Mutations in a minibinder against Paracoccus ThiJ

The binder covers a mixed surface on the thiamine biosynthesis protein ThiJ from Paracoccus, where loops and helices present aromatic side chains, exposed backbone and charges of both signs. The binder has 63 residues and meets this surface with its second and third helices.

Target sequence: MPDTALKPVMILFLDRFADWETPLISGIGGDFYGLTVRHVTPGGGAIRSMGGLSVTGLEDAVPREDEVIVLCGGESWTRDQAPELGEMLRAAHGRGQTVAGICAATLALGRAGLLDGREHTSNGLDFLRHWLPGYAATGHYRDVPHAVADGGIITAPGTAPVTFAAEVLRAAGLPPDKLDEFLAIASAEVRR

Starting binder: MKFEEAKKLDSDGIYLALMFMEAYSRRRGDDGLRDPDGDYITDEEVSELYRLQERLDRERRAQ

In silico complex, binder last:
């Protein structure tokens, strides 16, 4: 039967991004499941990872209207000078695009007002309280070890790259049987 | 990781230590942060780690 093409994904990185958080999306999602992925950073160009990789040739962080938007985490989101993405993220979400943030990138979603009224998680409740002045959405915070998806918003602690990838792939249109396959493969190592 | 060990890390290390403390406590069902031995990490100690992380990151960026 005909296969529906997946929505493309834009993965946004800041300098000193957390290496482990998004590779299952770009690597396995890309060649294995046919996902189109763009890698971007505000202003375009070159950055370094937390793990010491040097990455060049990144596009400017301008989303296309059909993309799932993914923000990779890393300490740089905790800075006063972290990029202001609120208008971009709200506009994308308002058009019906899914916006996903993992680890400290959940701060960007919070600053954009996208956590309000939605089930969400992060590295911890104290993490959000510390870095996000005025955070008041505690009634919707879920203290779980896996990604949380609600209302077109995906959040995850930095320790949950597998379920984060699964939720991003689901939002891109990966069918349930392929999602089950992905989760089975990605979790097999830790079972023994 | 113990609080006193975490204080010796650079900003990335403290950032990760706080994330792992949350994950570890969540796995155990704790209603607060505890180290691997189960000893409570106080709100004051957590706040100190966040302030230290921020200061060390700022110092690194200024070099």
């Amino acid at each position: 039967m005909p296969d529906t093409a997946l929505k493309p994904v834009m993965i946004l990185f800041l300098d000193r991004f957390a290496d482990w958080e998004t590779p299952l999306i770009s690597g396995i999602g890309g060649d294995f499941y046919g996902l189109t992925v763009r890698h971007v950073t505000p202003g375009g160009g070159a950055i370094r990872s937390m793990g010491g990789l040097s990455v060049t040739g990144l596009e400017d962080a301008v989303p296309r209207e059909d993309e799932v938007i993914v923000l990779c985490g890393g300490e740089s989101w905790t800075r006063d000078q972290a990029p202001e993405l609120g208008e971009m993220l709200r506009a994308a979400h308002g058009r019906g695009q899914t916006v996903a943030g993992i680890c400290a990138a959940t701060l960007a979603l919070g600053r954009a007002g996208l956590l309000d009224g939605r089930e969400h998680t992060s590295n911890g409740l104290d993490f959000l309280r510390h870095w996000l002045p005025g955070y008041a959405a505690t009634g919707h915070y879920r203290d779980v070890p896996h990604a949380v998806a609600d209302g077109g918003i995906i959040t995850a602690p930095g320790t949950a790259p597998v379920t984060f990838a699964a939720e991003v792939l689901r939002a891109a249109g990966l069918p349930p049987d392929k999602l089950d396959e992905f989760l089975a493969i990605a979790s097999a190592e830790v079972r023994r | 990781m113990k609080f006193e060990e975490a204080k010796k890390l650079d900003s990335d290390g403290i950032y990760l230590a706080l994330m792992f403390m949350e994950a570890y406590s969540r796995r155990r069902g704790d209603d607060g942060l505890r180290d691997p031995d189960g000893d409570y990490i106080t709100d004051e100690e957590v706040s100190e780690l966040y302030r230290l992380q921020e200061r060390l990151d700022r110092e690194r960026r200024a070099q």

All structures and changes in binding are computed, not measured. Each trial is compared with the parent, the best design up to that point.

Trial 1 combines Y15I, L16F and Y50L, and the bottom line is far poorer predicted binding. In the parent, binder Tyr15 lies against target Met50, Gly74, Glu75, Cys103 and Ala104, while binder Tyr50 meets target Phe127, His130 and Trp131. Smaller aliphatic side chains may fill these sites poorly, but the variant cannot be placed reliably, and no single mutation can be blamed.

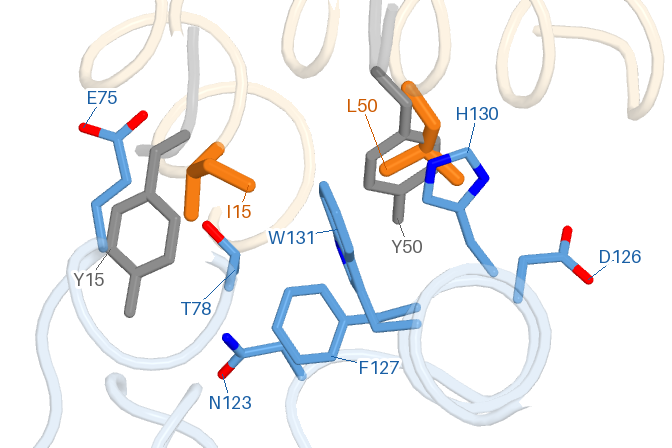
Y15I and Y50L, with old side chains gray, new ones orange, and target residues including Glu75, Phe127 and Trp131 blue. In every panel, a dashed line is a polar contact in that particular model; some don't hold up in repeat predictions, and the text doesn't count them.

In trial 2, D12M, D57E and R61Q are expected to leave the complex about as stable, so the parent stays. Binder position 12 gives up its salt bridge to target Arg16, while binder Glu57 pairs with both Arg16 and Arg79 of the target. Binder Gln61 removes a positive charge near Arg79 and hydrogen-bonds to target Gln81. Gains and losses may cancel.

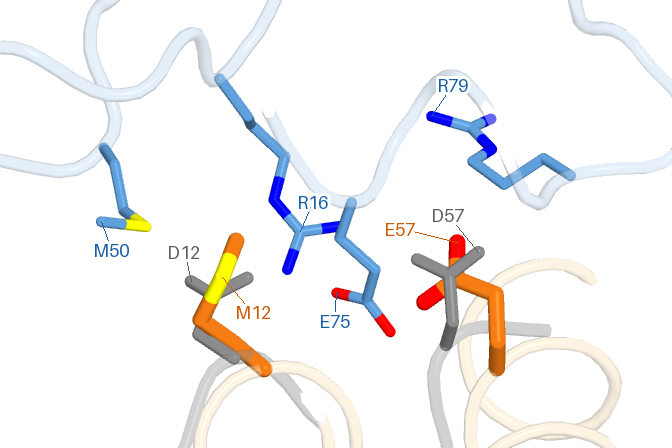
D12M and D57E with target Arg16, Met50, Glu75 and Arg79.

In trial 3, D12E makes for a better predicted binder and is carried forward. The longer acid on helix 2 keeps the salt bridge to target Arg16 and the contact with Met50, and now also rests against target Glu75. Binder Gln53 gains a hydrogen bond to Glu75. The extra reach plausibly improves the fit despite the neighboring negative charge.

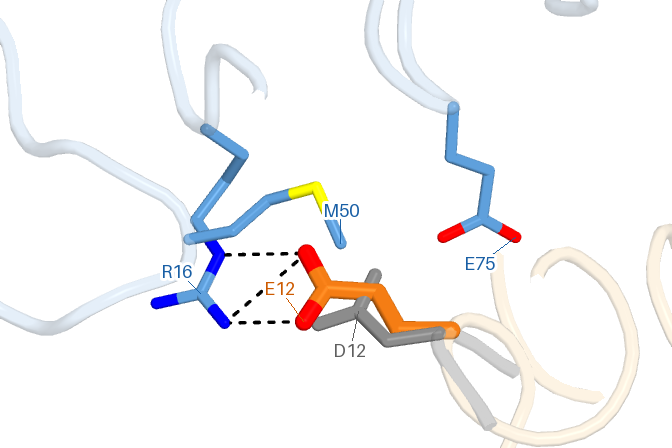
D12E with target Arg16, Met50 and Glu75.

For trial 4, calculations indicate that L16F, E22T and D57R strongly disfavor complex formation. No dependable bound structure emerges. Arginine at binder position 57 would turn a salt bridge with target Arg79 into repulsion, and binder Phe16 might crowd target Trp20 and Met50, where leucine sits in the parent.

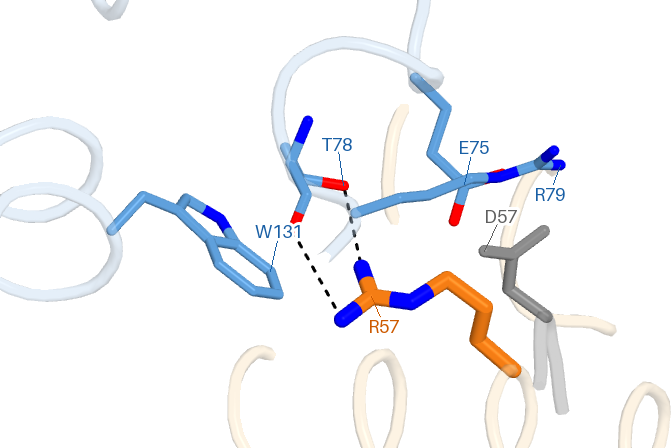
D57R with target Glu75, Thr78, Arg79 and Trp131.

When the binder takes on Y15F, Y24E and D43K in trial 5, predicted binding improves, and all three enter the parent. Binder Phe15 loses the hydrogen bond to the backbone of target Gly74 but keeps the ring's packing and adds target Thr78. D43K removes an acid near target Asp126, while binder position 24 makes no lasting contact either way. Better packing or reduced repulsion could account for the gain.

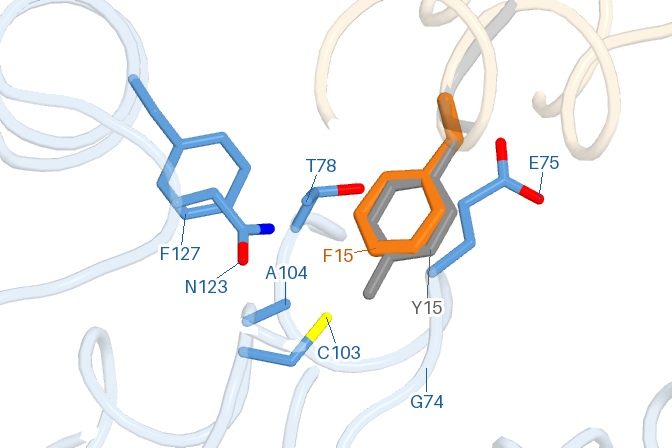
Y15F with target Gly74, Glu75, Thr78, Cys103, Ala104 and Phe127.

The bottom line on R51E, trial 6, is essentially unaffected predicted binding, and the parent stays. Neither side chain at this helix 3 position engages the target steadily, which probably explains why the charge reversal is tolerated.

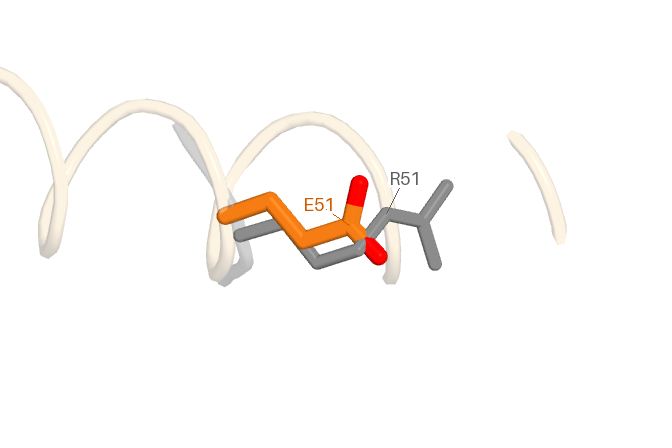
R51E, with no target residue close enough to be drawn.

In trial 7, Y50L, Q53W and R60Q are expected to weaken the complex greatly. Binder Leu50 retains target His130 but loses Phe127 and Trp131. Binder Trp53 touches those rings, yet lacks glutamine's hydrogen bonds to target Glu75 and Thr78, and binder Gln60 drops a salt bridge to Glu75. The added bulk apparently cannot replace what is lost.

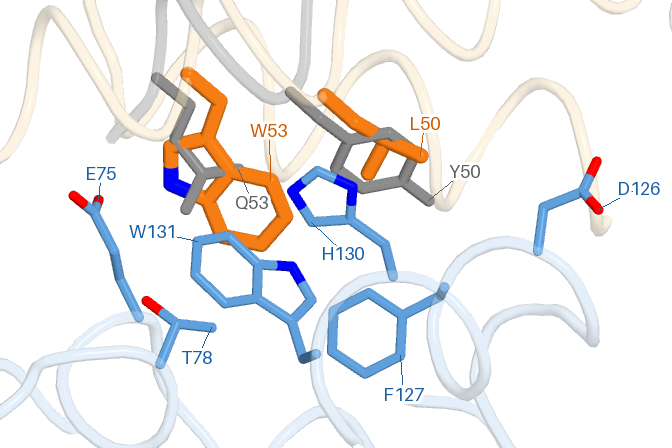
Q53W and Y50L with target Glu75, Thr78, Phe127, His130 and Trp131.

In trial 8, A23I, R26H and R61G make for a far worse predicted binder. Binder His26 offers target Asp143 a hydrogen bond in place of a salt bridge, and binder Gly61 loses contact with target Arg79 and Gln81. Binder Ile23 adds packing against target Pro157 and Thr159. The lost charge pair and glycine's low helix propensity are both possible causes.

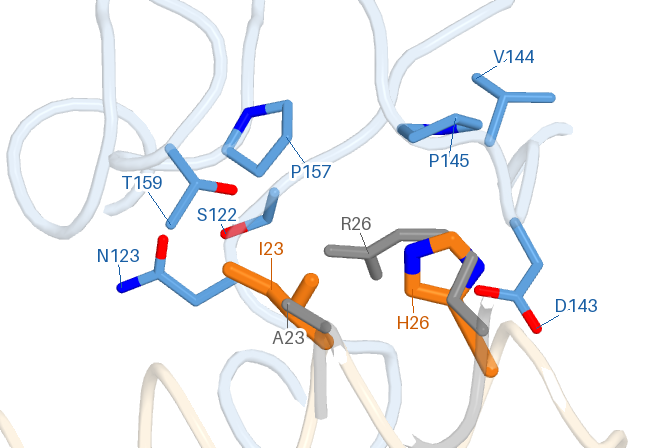
R26H and A23I with target Asp143, Val144, Pro145, Pro157 and Thr159.

For trial 9, calculations indicate that S11A, E22Y and R61D favor complex formation, and this variant becomes the parent. Binder Asp61 converts repulsion from target Arg79 into a salt bridge while still hydrogen-bonding to Gln81. Binder Tyr22 lies against target Asp126, where glutamate brought a like charge. Binder Ala11 gives up a hydrogen bond to target Glu75. Better charge matching is a plausible explanation.

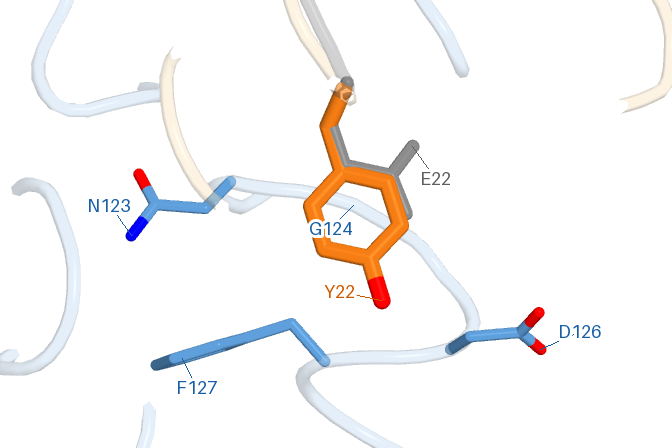
E22Y with target Asn123, Gly124, Asp126 and Phe127.

Trial 10 brings L16F, M19N and Q53F, and the upshot is much poorer predicted binding. The model finds no reliable placement. Asparagine probably cannot span target Trp20, Asn123, Gly158 and Thr159 as binder Met19 does, and phenylalanine cannot supply the hydrogen bonds of binder Gln53. L16F again accompanies a large loss, but never appears alone.

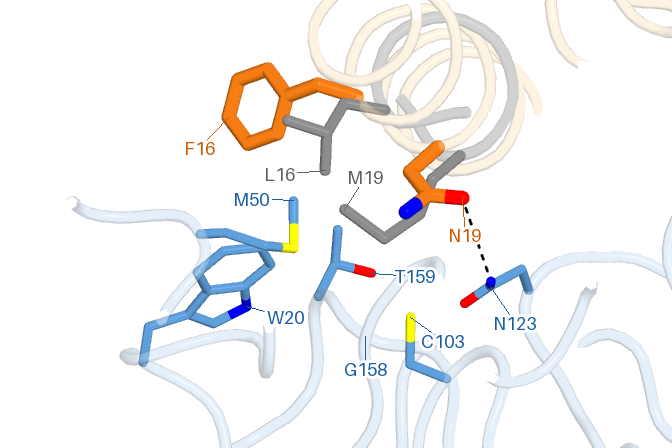
M19N and L16F with target Trp20, Met50, Asn123, Gly158 and Thr159.

In trial 11, A11K, F15H and R26Y are expected to weaken the complex severely. The bound arrangement is uncertain, so only the parent's contacts offer clues. Histidine puts a smaller, more polar ring in the site of binder Phe15, and tyrosine at binder position 26 cannot form a salt bridge with target Asp143.

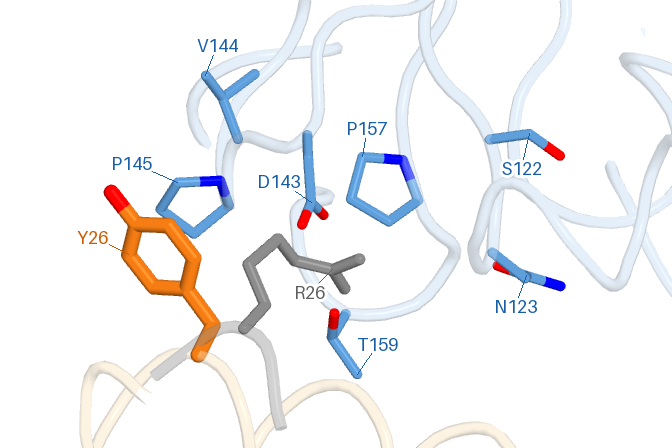
R26Y with target Asn123, Asp143, Val144, Pro145 and Pro157.

In trial 12, E12D, Y22R and Y50F make for a worse predicted binder. Binder Asp12 keeps target Arg16 but loses Met50. Binder Arg22 pairs with target Asp126 but leaves Asn123, and binder Phe50 preserves the aromatic contacts. Because E12D undoes the gain of trial 3, the shorter acid is a likely contributor.

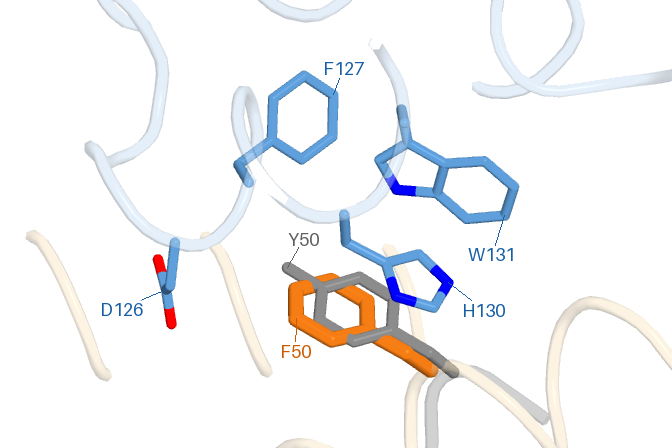
Y50F with target Asp126, Phe127, His130 and Trp131.

When the binder takes on Y22E in trial 13, predicted binding hardly changes, and the parent keeps tyrosine. Glutamate still touches target Asn123 and Gly124, although it sits near the acidic Asp126. This reversion suggests that the gain in trial 9 owes more to S11A, R61D or both.

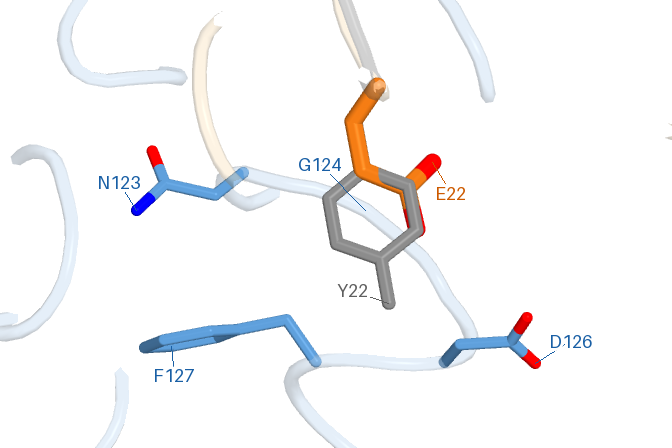
Y22E with target Asn123, Gly124, Asp126 and Phe127.

For trial 14, calculations indicate that Y22E, E54Q and D57A are roughly neutral toward complex formation, and none is retained. Binder Gln54 stays against target Trp131 without the hydrogen bond to His130, and binder positions 57 and 61 both lose their salt bridges to target Arg79. New links from binder Tyr50 to the target Phe127 backbone and from binder Arg58 to target Asp80 may compensate.

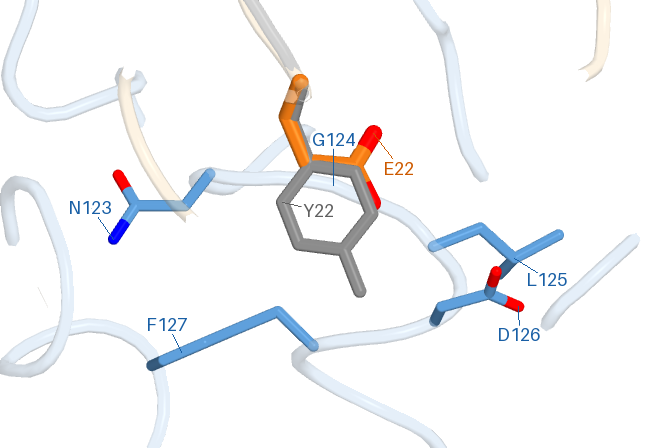
Y22E with target Asn123, Gly124, Leu125, Asp126 and Phe127.

The bottom line on M19R, trial 15, is far poorer predicted binding. Arginine keeps target Trp20, Asn123 and Gly158, exchanges Thr159 for Cys103, and hydrogen-bonds to the Gly158 backbone. These contacts do not explain the loss, which may reflect the cost of burying a charge without an acidic partner.

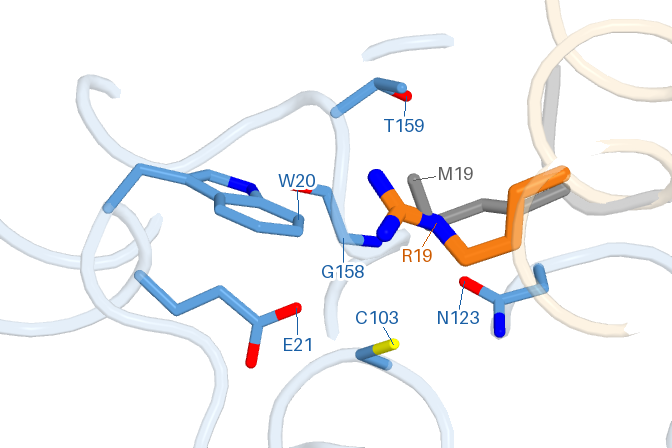
M19R with target Trp20, Glu21, Cys103, Asn123, Gly158 and Thr159.

In trial 16, Q53D is expected to weaken the complex substantially. Aspartate gains a salt bridge to target Arg79 but loses the hydrogen bonds to target Glu75 and Thr78 and the contact with Trp131. It also sets a negative charge beside Glu75. The site appears to suit a longer, neutral hydrogen-bond donor.

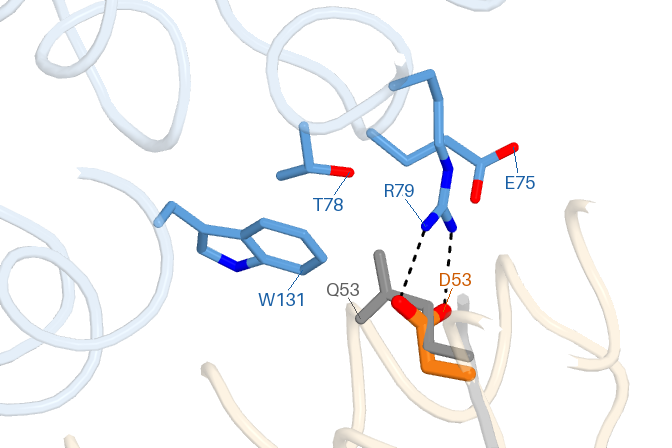
Q53D with target Glu75, Thr78, Arg79 and Trp131.

In trial 17, E12D, Y22R and Q53M make for a much worse predicted binder. Binder Asp12 and Arg22 form salt bridges to target Arg16 and Asp126, respectively, as in trial 12. Binder Met53 touches target Glu75 and Trp131 without glutamine's hydrogen bonds. That may explain the steeper loss here, although the two variants also differ at position 50.

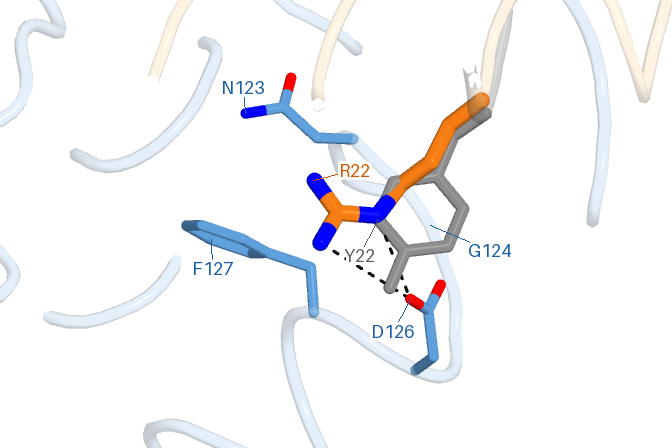
Y22R with target Asn123, Gly124, Asp126 and Phe127.

When the binder takes on R26F in trial 18, the predicted result is weaker binding. Phenylalanine still lies along target Asp143, Val144 and Pro145, but loses the Asp143 salt bridge, the backbone hydrogen bonds to Asn123 and Val144, and the Pro157 contact. Packing seems to do only part of arginine's job.

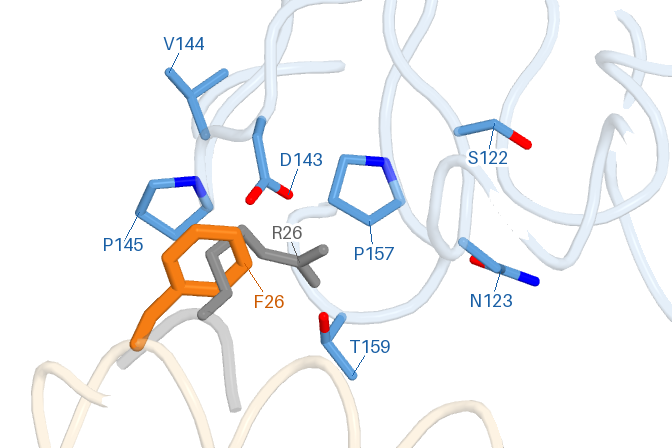
R26F with target Asn123, Asp143, Val144, Pro145 and Pro157.

The best design overall comes from trial 9. It carries S11A, D12E, Y15F, E22Y, Y24E, D43K and R61D, and is predicted to bind far better than the start.

Final binder: MKFEEAKKLDAEGIFLALMFMYAESRRRGDDGLRDPDGDYITKEEVSELYRLQERLDRERDAQ

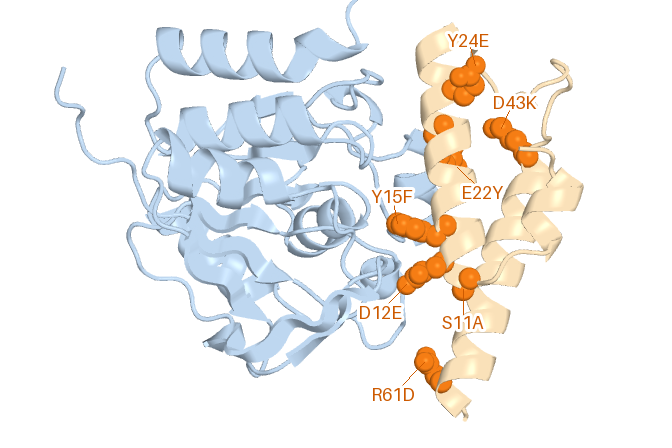
The final complex, with the target pale blue, the binder pale orange, and side chains that differ from the start as orange spheres.

On binder helix 2, the predictions favor glutamate over aspartate at position 12 beside target Arg16, uncharged methionine at 19 against target Trp20, and arginine at 26 for target Asp143 and nearby backbone. On helix 3, they favor glutamine at 53, hydrogen-bonded to target Glu75 and Thr78. Single mutations support each of these choices. Combined mutations suggest aromatic rings at binder positions 15 and 50, leucine at 16, and perhaps an acid at 61 facing target Arg79.

Binder position 22 accepts tyrosine or glutamate, position 51 accepts either charge, and positions 54 and 57 show some latitude. The predictions argue against arginine at 19, aspartate at 53 and aromatic replacements at 26, and more tentatively against shrinking the side chains at 15 and 50 or enlarging the one at 16.